# Tuning a nanobody against a methionine sulfoxide reductase

The starting design is a nanobody modelled against a peptide-methionine (R)-S-oxide reductase from Actinomycetota. Every structure and binding effect described here is computed, and none has been measured.

Target: MNTTTSGVYRCRACNADLFRSDAKFDSHCGWPSFYQPSDRDNVILREDRGLGTIRTEVLCGTCGSHLGHVFDDAPQTPTGDRYCINSVSLMLDGQD

Starting nanobody: EVQLVESGGGLVQPGGSLRLSCAASGRTDSIVAVGWFRQAPGQEREFVALIDFLRRTTDYSDSAKGRFTISRDNAKNTVYLQMNSLKPEDTGVYFCAAESYTYGEEIYWGQGTQVTVSS

Predicted complex (target, then binder):
């Protein structure tokens, strides 16, 4: 892994720009967490209903691949949001 | 392709306890929540308890609150339902279900385990 001071997380399926490393934080959910996308138009938000709860699903705005979910439970962040994103959906620029 | 196997059901007297297990195999790293549901004869399947791995929260039906506890053992890919102070109205087949994101949102069900509470 290269030394990086910032980076762009891209959709593994289509290489679209999705998240920036400076928005990444530790939320202890087991998946990478971000408080915002690179641009809100780069993701699509869709309500879904799983096992008795309603979640907001996050999709790649370019290819529609499932990325993860967003929650409004991170008041310690600038946006209050927690994008909990499956690491297998992302590729960090410069990562080998 | 998540597989769920329930165990721990049985016959118990009112006031007794049982611990149900839901063991997951396959693509378990994509599971985001596990819930327990039950179905009594002649009734629709009803929610009992849920553990949400992403929110790190638990939720219970009104009938389960204070008597049942859902918990998770990450190392064994197993979710438990500890049922205390069992009543005859708790009788039914208990199913676990896992919400997974392998091909978008998918929900997997076990085959169920019978719980019978009778004097």
């Amino acid at each position: 892994m290269n030394t990086t001071t910032s980076g762009v997380y891209r959709c593994r399926a289509c290489n679209a720009d999705l998240f920036r490393s400076d928005a990444k934080f530790d939320s202890h959910c087991g998946w990478p967490s971000f408080y915002q996308p690179s641009d809100r138009d780069n993701v699509i938000l869709r309500e879904d209903r799983g096992l008795g709860t309603i979640r907001t699903e996050v999709l790649c705005g370019t290819c529609g691949s499932h990325l993860g979910h967003v929650f409004d439970d991170a008041p310690q962040t600038p946006t209050g949001d927690r994008y909990c994103i499956n690491s297998v959906s992302l590729m960090l620029d410069g990562q080998d | 392709e998540v597989q769920l196997v329930e165990s721990g059901g049985g016959l118990v007297q009112p006031g007794g306890s049982l611990r149900l297990s839901c063991a997951a195999s396959g693509r378990t790293d994509s599971i985001v929540a596990v819930g327990w549901f039950r179905q009594a004869p002649g009734q629709e399947r009803e929610f009992v308890a849920l553990i949400d791995f992403l929110r790190r929260t638990t939720d219970y039906s009104d009938s389960a609150k204070g008597r049942f506890t859902i918990s998770r053992d990450n190392a064994k890919n197993t979710v438990y339902l500890q049922m205390n102070s069992l009543k005859p109205e708790d009788t039914g087949v208990y199913f676990c279900a896992a919400e997974s994101y392998t091909y978008g949102e998918e929900i997997y069900w076990g085959q169920g385990t019978q719980v019978t509470v009778s004097s």

Residues are numbered sequentially along each chain, without an antibody numbering scheme.

The nanobody's F37, L50, A97, E99 and I107 gather around the target's L51, while its D52 and E99 form salt bridges with the target's R55. The binder's V32 and L54 rest on the target's W31, and its Y101 lies against the target's H66 and H69.

Each design mutates the best sequence so far, called the parent sequence, and replaces it only by outperforming it. Mutated positions always belong to the binder.

## V32→Y + L50→V + R55→Y

V32 touches the target's W31, L50 its L51 and T53, and the binder's R55 the target's F71 and I54 backbone. Can two tyrosines and a valine take over?

Prediction: The design comes out behind, with no reliable binding pose. Any of the three mutations could be responsible.

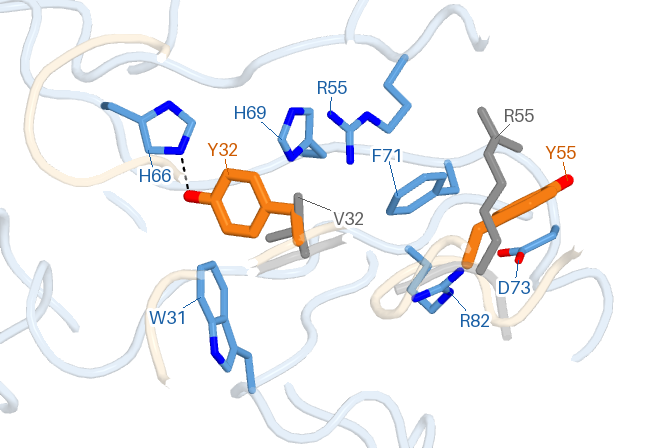
R55→Y and V32→Y near the target's W31, R55 and F71, with old side chains gray, new ones orange and target residues blue. Dashes in these pictures mark polar contacts in a single prediction; the discussion ignores those that don't recur across predictions.

## Y101→W + E105→K

Y101 hydrogen-bonds to the target's D48 and H69, and E105 sits near that same acidic D48. What do a larger ring and a reversed charge do?

Prediction: The pair is expected to make a stronger binder and enters the parent sequence. W101 spreads over the target's D48, E57, H66 and H69, its backbone bonding to N86. K105 forms a salt bridge with the target's D48 and a hydrogen bond to its R49 backbone. Broader packing and repulsion turned into attraction may both contribute.

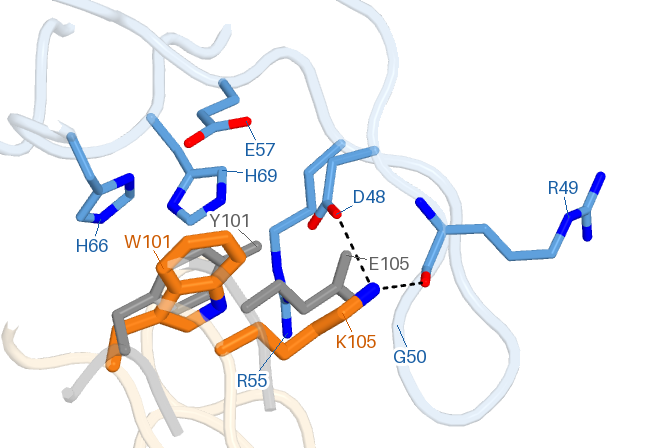
Y101→W and E105→K beside the target's D48, R49, E57, H66 and H69.

## L54→I + T102→V + G104→T

L54 lies on the target's W31 and F71, T102 grazes its H66 and N86, and G104 has no lasting contact. How do three beta-branched replacements fare?

Prediction: They come out ahead, and all three are carried forward. I54 nestles against the target's R55, H69, F71 and C84, keeping a backbone hydrogen bond to R82. V102 and T104 add little contact, so a better fit at 54 is plausible, though untested alone.

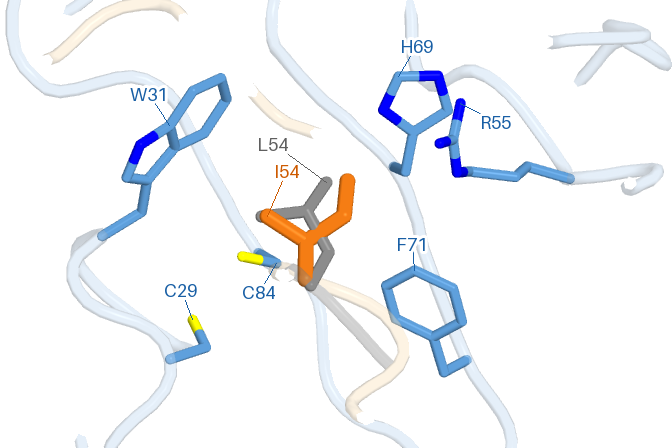
L54→I among the target's W31, R55, H69, F71 and C84.

## F53→L + W101→Y

F53 brushes the target's C29, while W101 covers its E57, H66 and H69. Will smaller side chains serve?

Prediction: This design is expected to be a weaker binder. Y101 gains a hydrogen bond to the target's D48 but leaves E57, and L53 has no consistent contact. The new bond may not repay the lost ring surface.

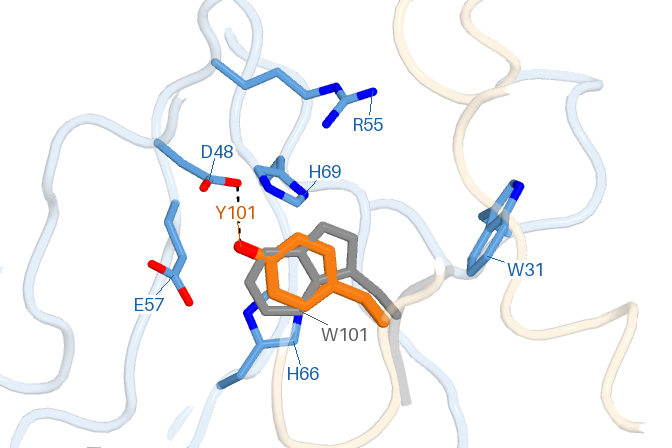
W101→Y near the target's D48, E57, H66 and H69.

## D52→E + A97→I

D52 bonds to the target's T53 and R55, and A97 touches its L51. What happens when both grow?

Prediction: The combination is predicted to be very harmful. Both keep their partners, but the binder's F37 loses the target's L51, and its E99 loses G50. The added bulk may push neighbors out of place.

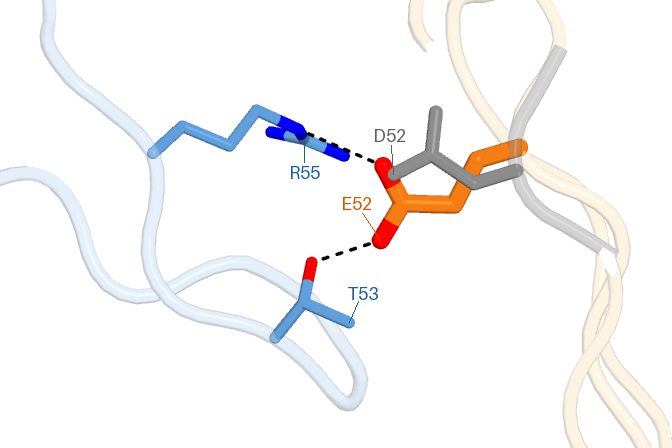
D52→E with the target's T53 and R55.

## R56→Y + K105→S

R56 pairs with the target's D73, bonds to its S27 backbone and lies against its like-charged R82. K105 pairs with the target's D48. Can neutral residues stand in?

Prediction: The design falls far behind, and its placement on the target is uncertain. Two salt-bridging side chains go at once, so neither can be singled out.

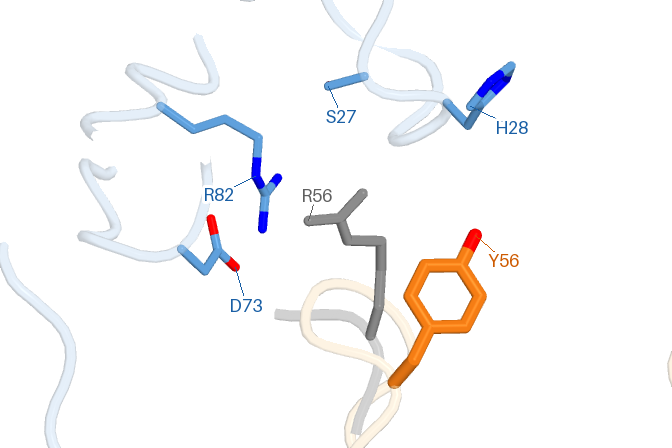
R56→Y near the target's S27, H28, D73 and R82.

## R27→G + D52→N + E99→M

R27 has no regular partner, whereas D52 and E99 both pair with the target's R55. What if all three lose their charge?

Prediction: A much weaker binder is expected, with no dependable pose. Stripping both acids from the target's arginine is a likely cause.

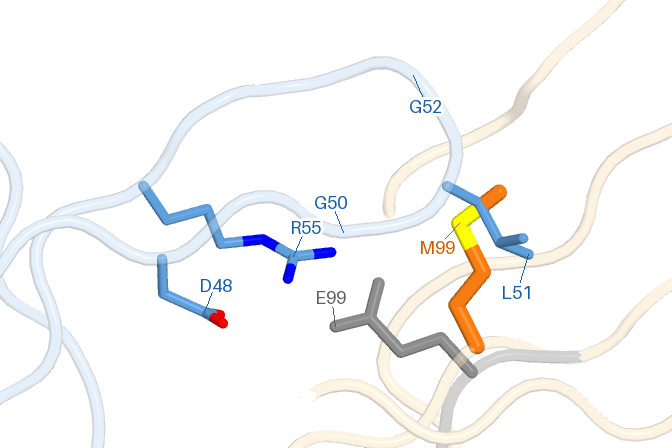
E99→M, overlaid on the parent's pose, near the target's D48, L51 and R55.

## A33→V + R55→I

A33 skims the target's L51 and R55. The binder's R55 leans on the target's F71 and bonds to its I54 backbone. Do branched hydrophobic residues suit these spots?

Prediction: Together they are predicted to be very harmful, and no convincing pose emerges. Isoleucine cannot supply arginine's side-chain hydrogen bond, and valine might crowd the interface.

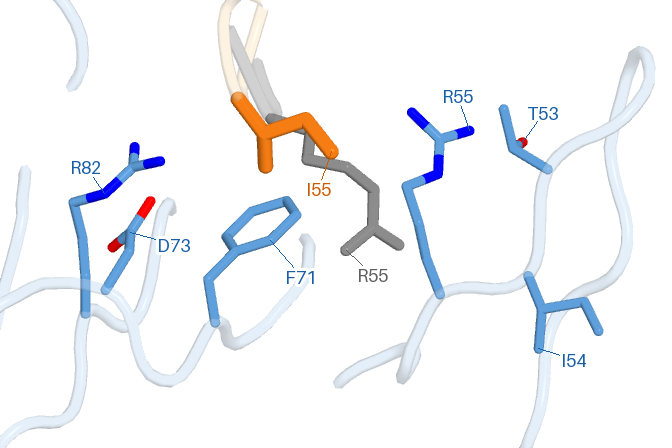
R55→I beside the target's T53, I54 and F71.

## G35→H + R55→Y + W101→Y

G35 only just reaches the target's L51, the binder's R55 contacts the target's I54 and F71, and W101 covers the target's H66 and H69. How does this set of rings compare?

Prediction: It comes out far behind, without a trustworthy pose. Histidine may not fit where glycine sat, but the other mutations cloud the cause.

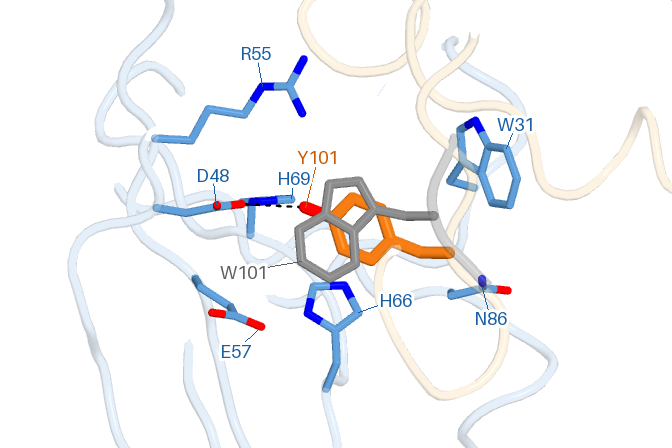
W101→Y among the target's D48, E57, H66 and H69.

## I54→T + R55→W

The binder's I54 packs against the target's R55, H69, F71 and C84, and its R55 bonds to the target's I54 backbone. What do a polar threonine and a bulky tryptophan bring?

Prediction: The result is expected to be a much weaker binder. T54 gains a hydrogen bond to the target's R55 but gives up H69 and C84. W55 keeps the target's F71 and loses the backbone bond. Both losses may matter.

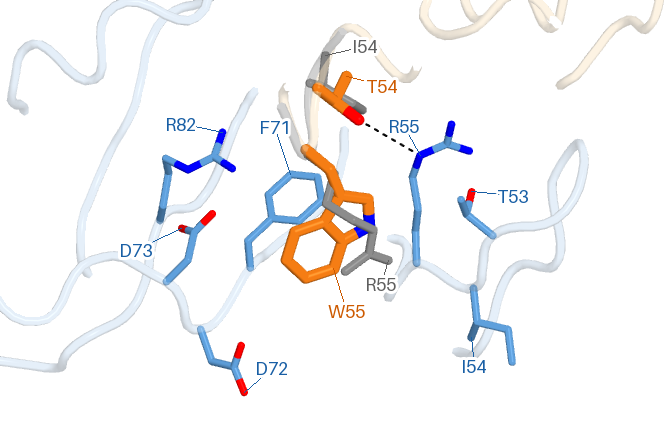
I54→T and R55→W near the target's I54, R55, F71 and R82.

## D52→Y + V102→I

D52 holds the target's T53 and R55, while V102 lightly touches its H66, N86 and V88. Is there room for larger residues?

Prediction: The pair is predicted to be very harmful, leaving the pose unresolved. Tyrosine removes a salt-bridging charge and adds bulk, making it the likelier culprit.

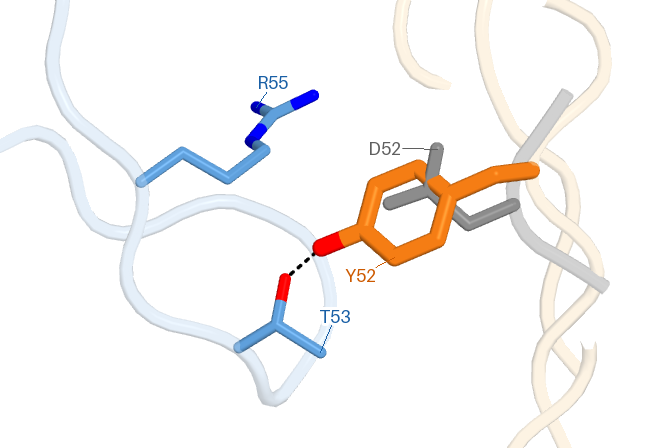
D52→Y beside the target's T53 and R55.

## I54→W + A97→I

The binder's I54 sits among the target's H69, F71 and C84, and A97 meets the target's L51. What does more hydrophobic surface do?

Prediction: The design lands far behind, with no settled pose. Either site may be too tight for its new side chain.

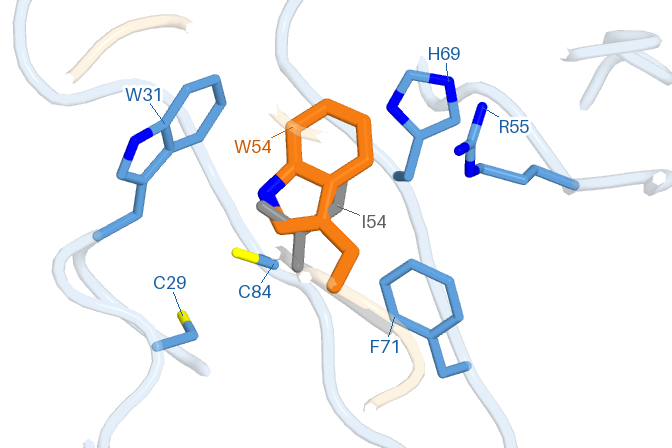
I54→W among the target's W31, H69, F71 and C84.

## W101→N + Y103→Q

W101 lies across the target's E57, H66 and H69, and Y103 grazes its H66. Can amides replace the rings?

Prediction: A much weaker binder is expected. N101 makes only glancing contacts, and Q103 stays marginal. Asparagine is probably too small to cover the target's histidines.

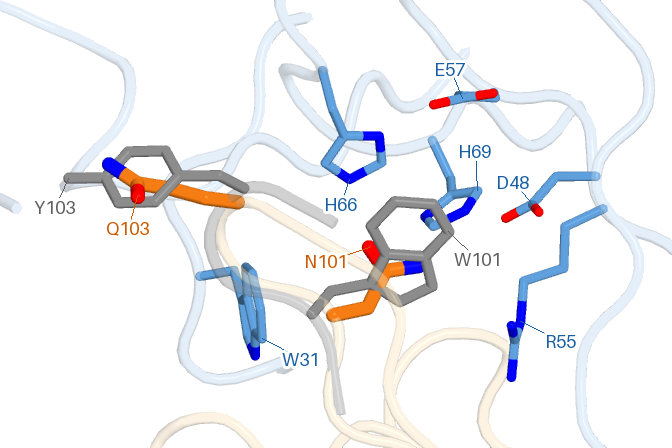
W101→N and Y103→Q near the target's E57, H66 and H69.

## W101→Y + K105→E

W101 packs on the target's E57 and histidine pair, and K105 binds its D48 and R49. How do the starting residues perform in this parent?

Prediction: They come out far behind. Y101 bonds to the target's D48 but loses E57, while E105 puts a negative charge back beside D48. Other designs with Y101 that keep K105 can lose less, hinting that this charge matters.

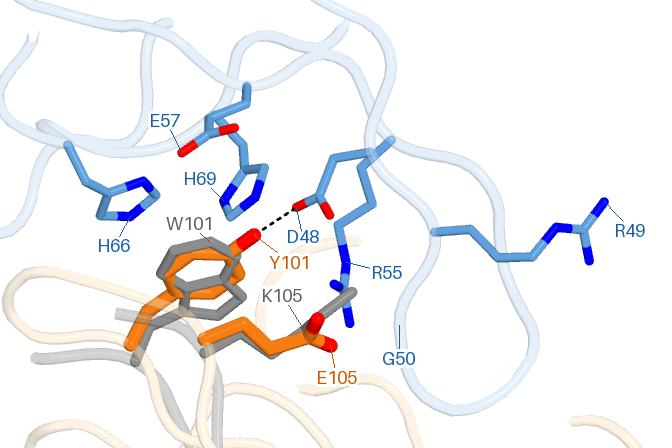
W101→Y and K105→E beside the target's D48, R49, E57 and H66.

## I54→L + W101→Y

The binder's I54 reaches the target's R55 and C84, and W101 reaches the target's E57. What changes with leucine and tyrosine?

Prediction: The pair is predicted to be harmful. Those three contacts disappear, although L54 picks up the target's W31 and Y101 bonds to its D48. The parent's shapes seem to fit better.

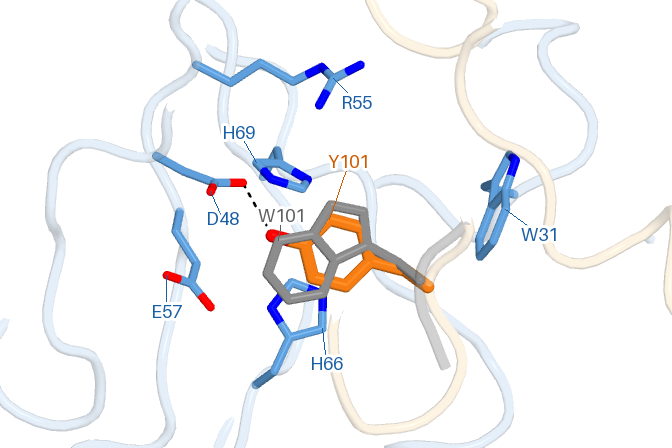
W101→Y with the target's D48, E57, H66 and H69.

## D29→K + A97→K

D29 brushes the target's W31, and A97 rests on its L51. How do two lysines fare?

Prediction: The design comes out behind. K29 remains peripheral. K97 still touches the target's L51, but the binder's F37 and I107 no longer do, suggesting that the longer side chain disrupts this cluster.

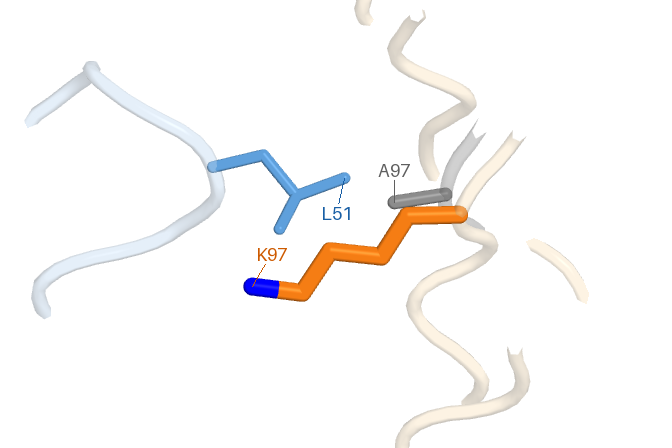
A97→K against the target's L51.

## S30→G + E99→N

S30 skims the target's W31. E99 pairs with the target's R55, packs on its G50 and L51, and bonds to the L51 backbone. Will shorter residues do?

Prediction: This is expected to be a much weaker binder. G30 stays marginal, and N99 keeps only the packing on the target's L51. The lost salt bridge and hydrogen bond probably explain the drop.

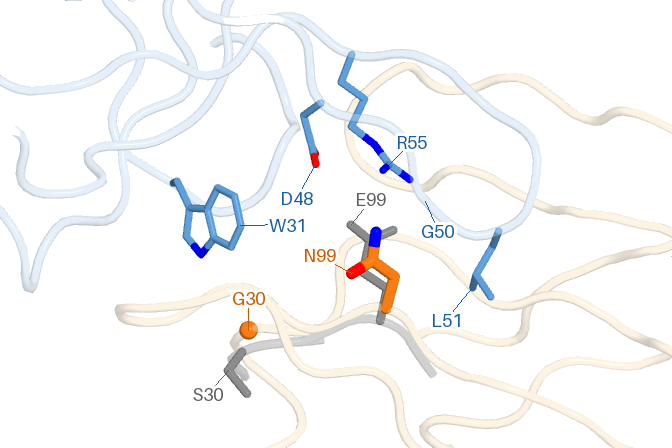
E99→N and S30→G near the target's W31, G50, L51 and R55.

## R27→L + W101→T

R27 makes no sustained contact, while W101 spans the target's E57, H66 and H69. What do leucine and threonine offer?

Prediction: The mutations are predicted to be very harmful. L27 finds no partner either. T101 keeps its backbone bond to the target's N86 but packs only on H66, again suggesting that this patch favors a broad ring.

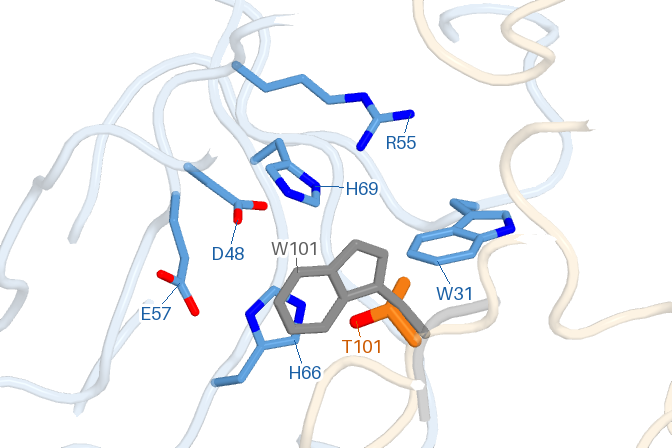
W101→T near the target's E57, H66 and H69.

## V32→I + R56→G

V32 touches the target's W31, and R56 contacts its S27, D73 and like-charged R82. What comes of lengthening one side chain and removing the other?

Prediction: The design comes out ahead and becomes the parent sequence. I32 packs on the target's W31 and R55, G56 just brushes its H28, and the binder's R55 gains a hydrogen bond to the target's T53. Extra packing and relief from repulsion may outweigh the lost salt bridge, but the two mutations cannot be separated.

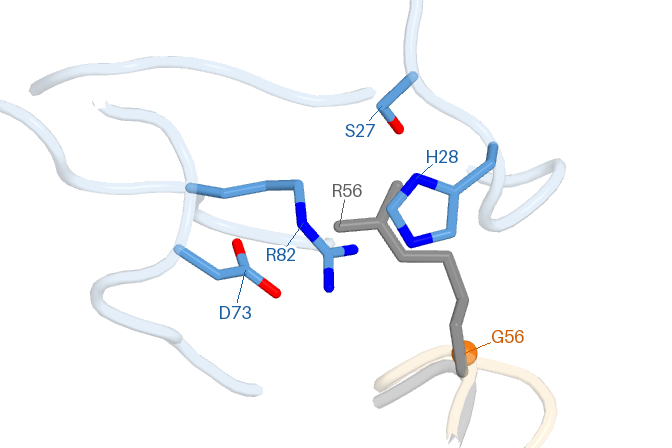
R56→G near the target's S27, H28, D73 and R82.

## What the target wants

The best design carries V32→I + L54→I + R56→G + Y101→W + T102→V + G104→T + E105→K. It comes out far ahead of the start in the prediction, with a confidently modelled interface.

Final nanobody: EVQLVESGGGLVQPGGSLRLSCAASGRTDSIIAVGWFRQAPGQEREFVALIDFIRGTTDYSDSAKGRFTISRDNAKNTVYLQMNSLKPEDTGVYFCAAESWVYTKEIYWGQGTQVTVSS

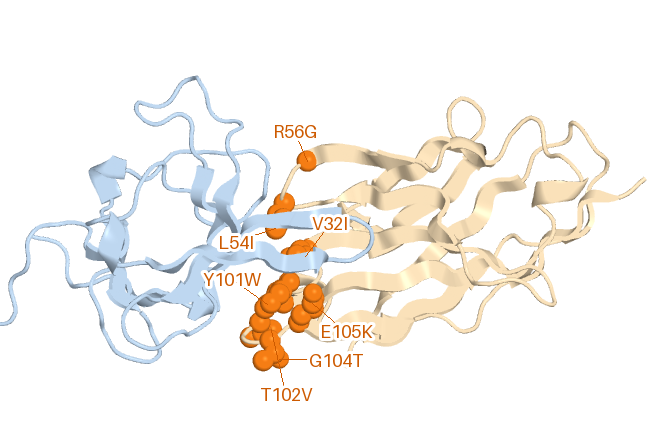
The final complex, with the target pale blue, the binder pale orange and side chains that differ from the start as orange spheres.

Because the mutations come in groups, single-position preferences are inferences. The predictions favor surrounding the target's L51 with the binder's hydrophobic F37, L50 and I107, plus a small A97. They favor acids at binder positions 52 and 99 for the target's R55, and lysine at 105 for its D48.

The target's aromatic surfaces appear to suit isoleucine at binder positions 32 and 54, and tryptophan at 101 over H66 and H69. Arginine is favored at binder position 55, where it both packs and hydrogen-bonds, while 56 can do without a side chain.

The predictions argue against enlarging binder positions 52 or 97, placing large rings at 32 or 54, shrinking 101, replacing the arginine at 55, neutralizing the two acids, or returning a negative charge to 105.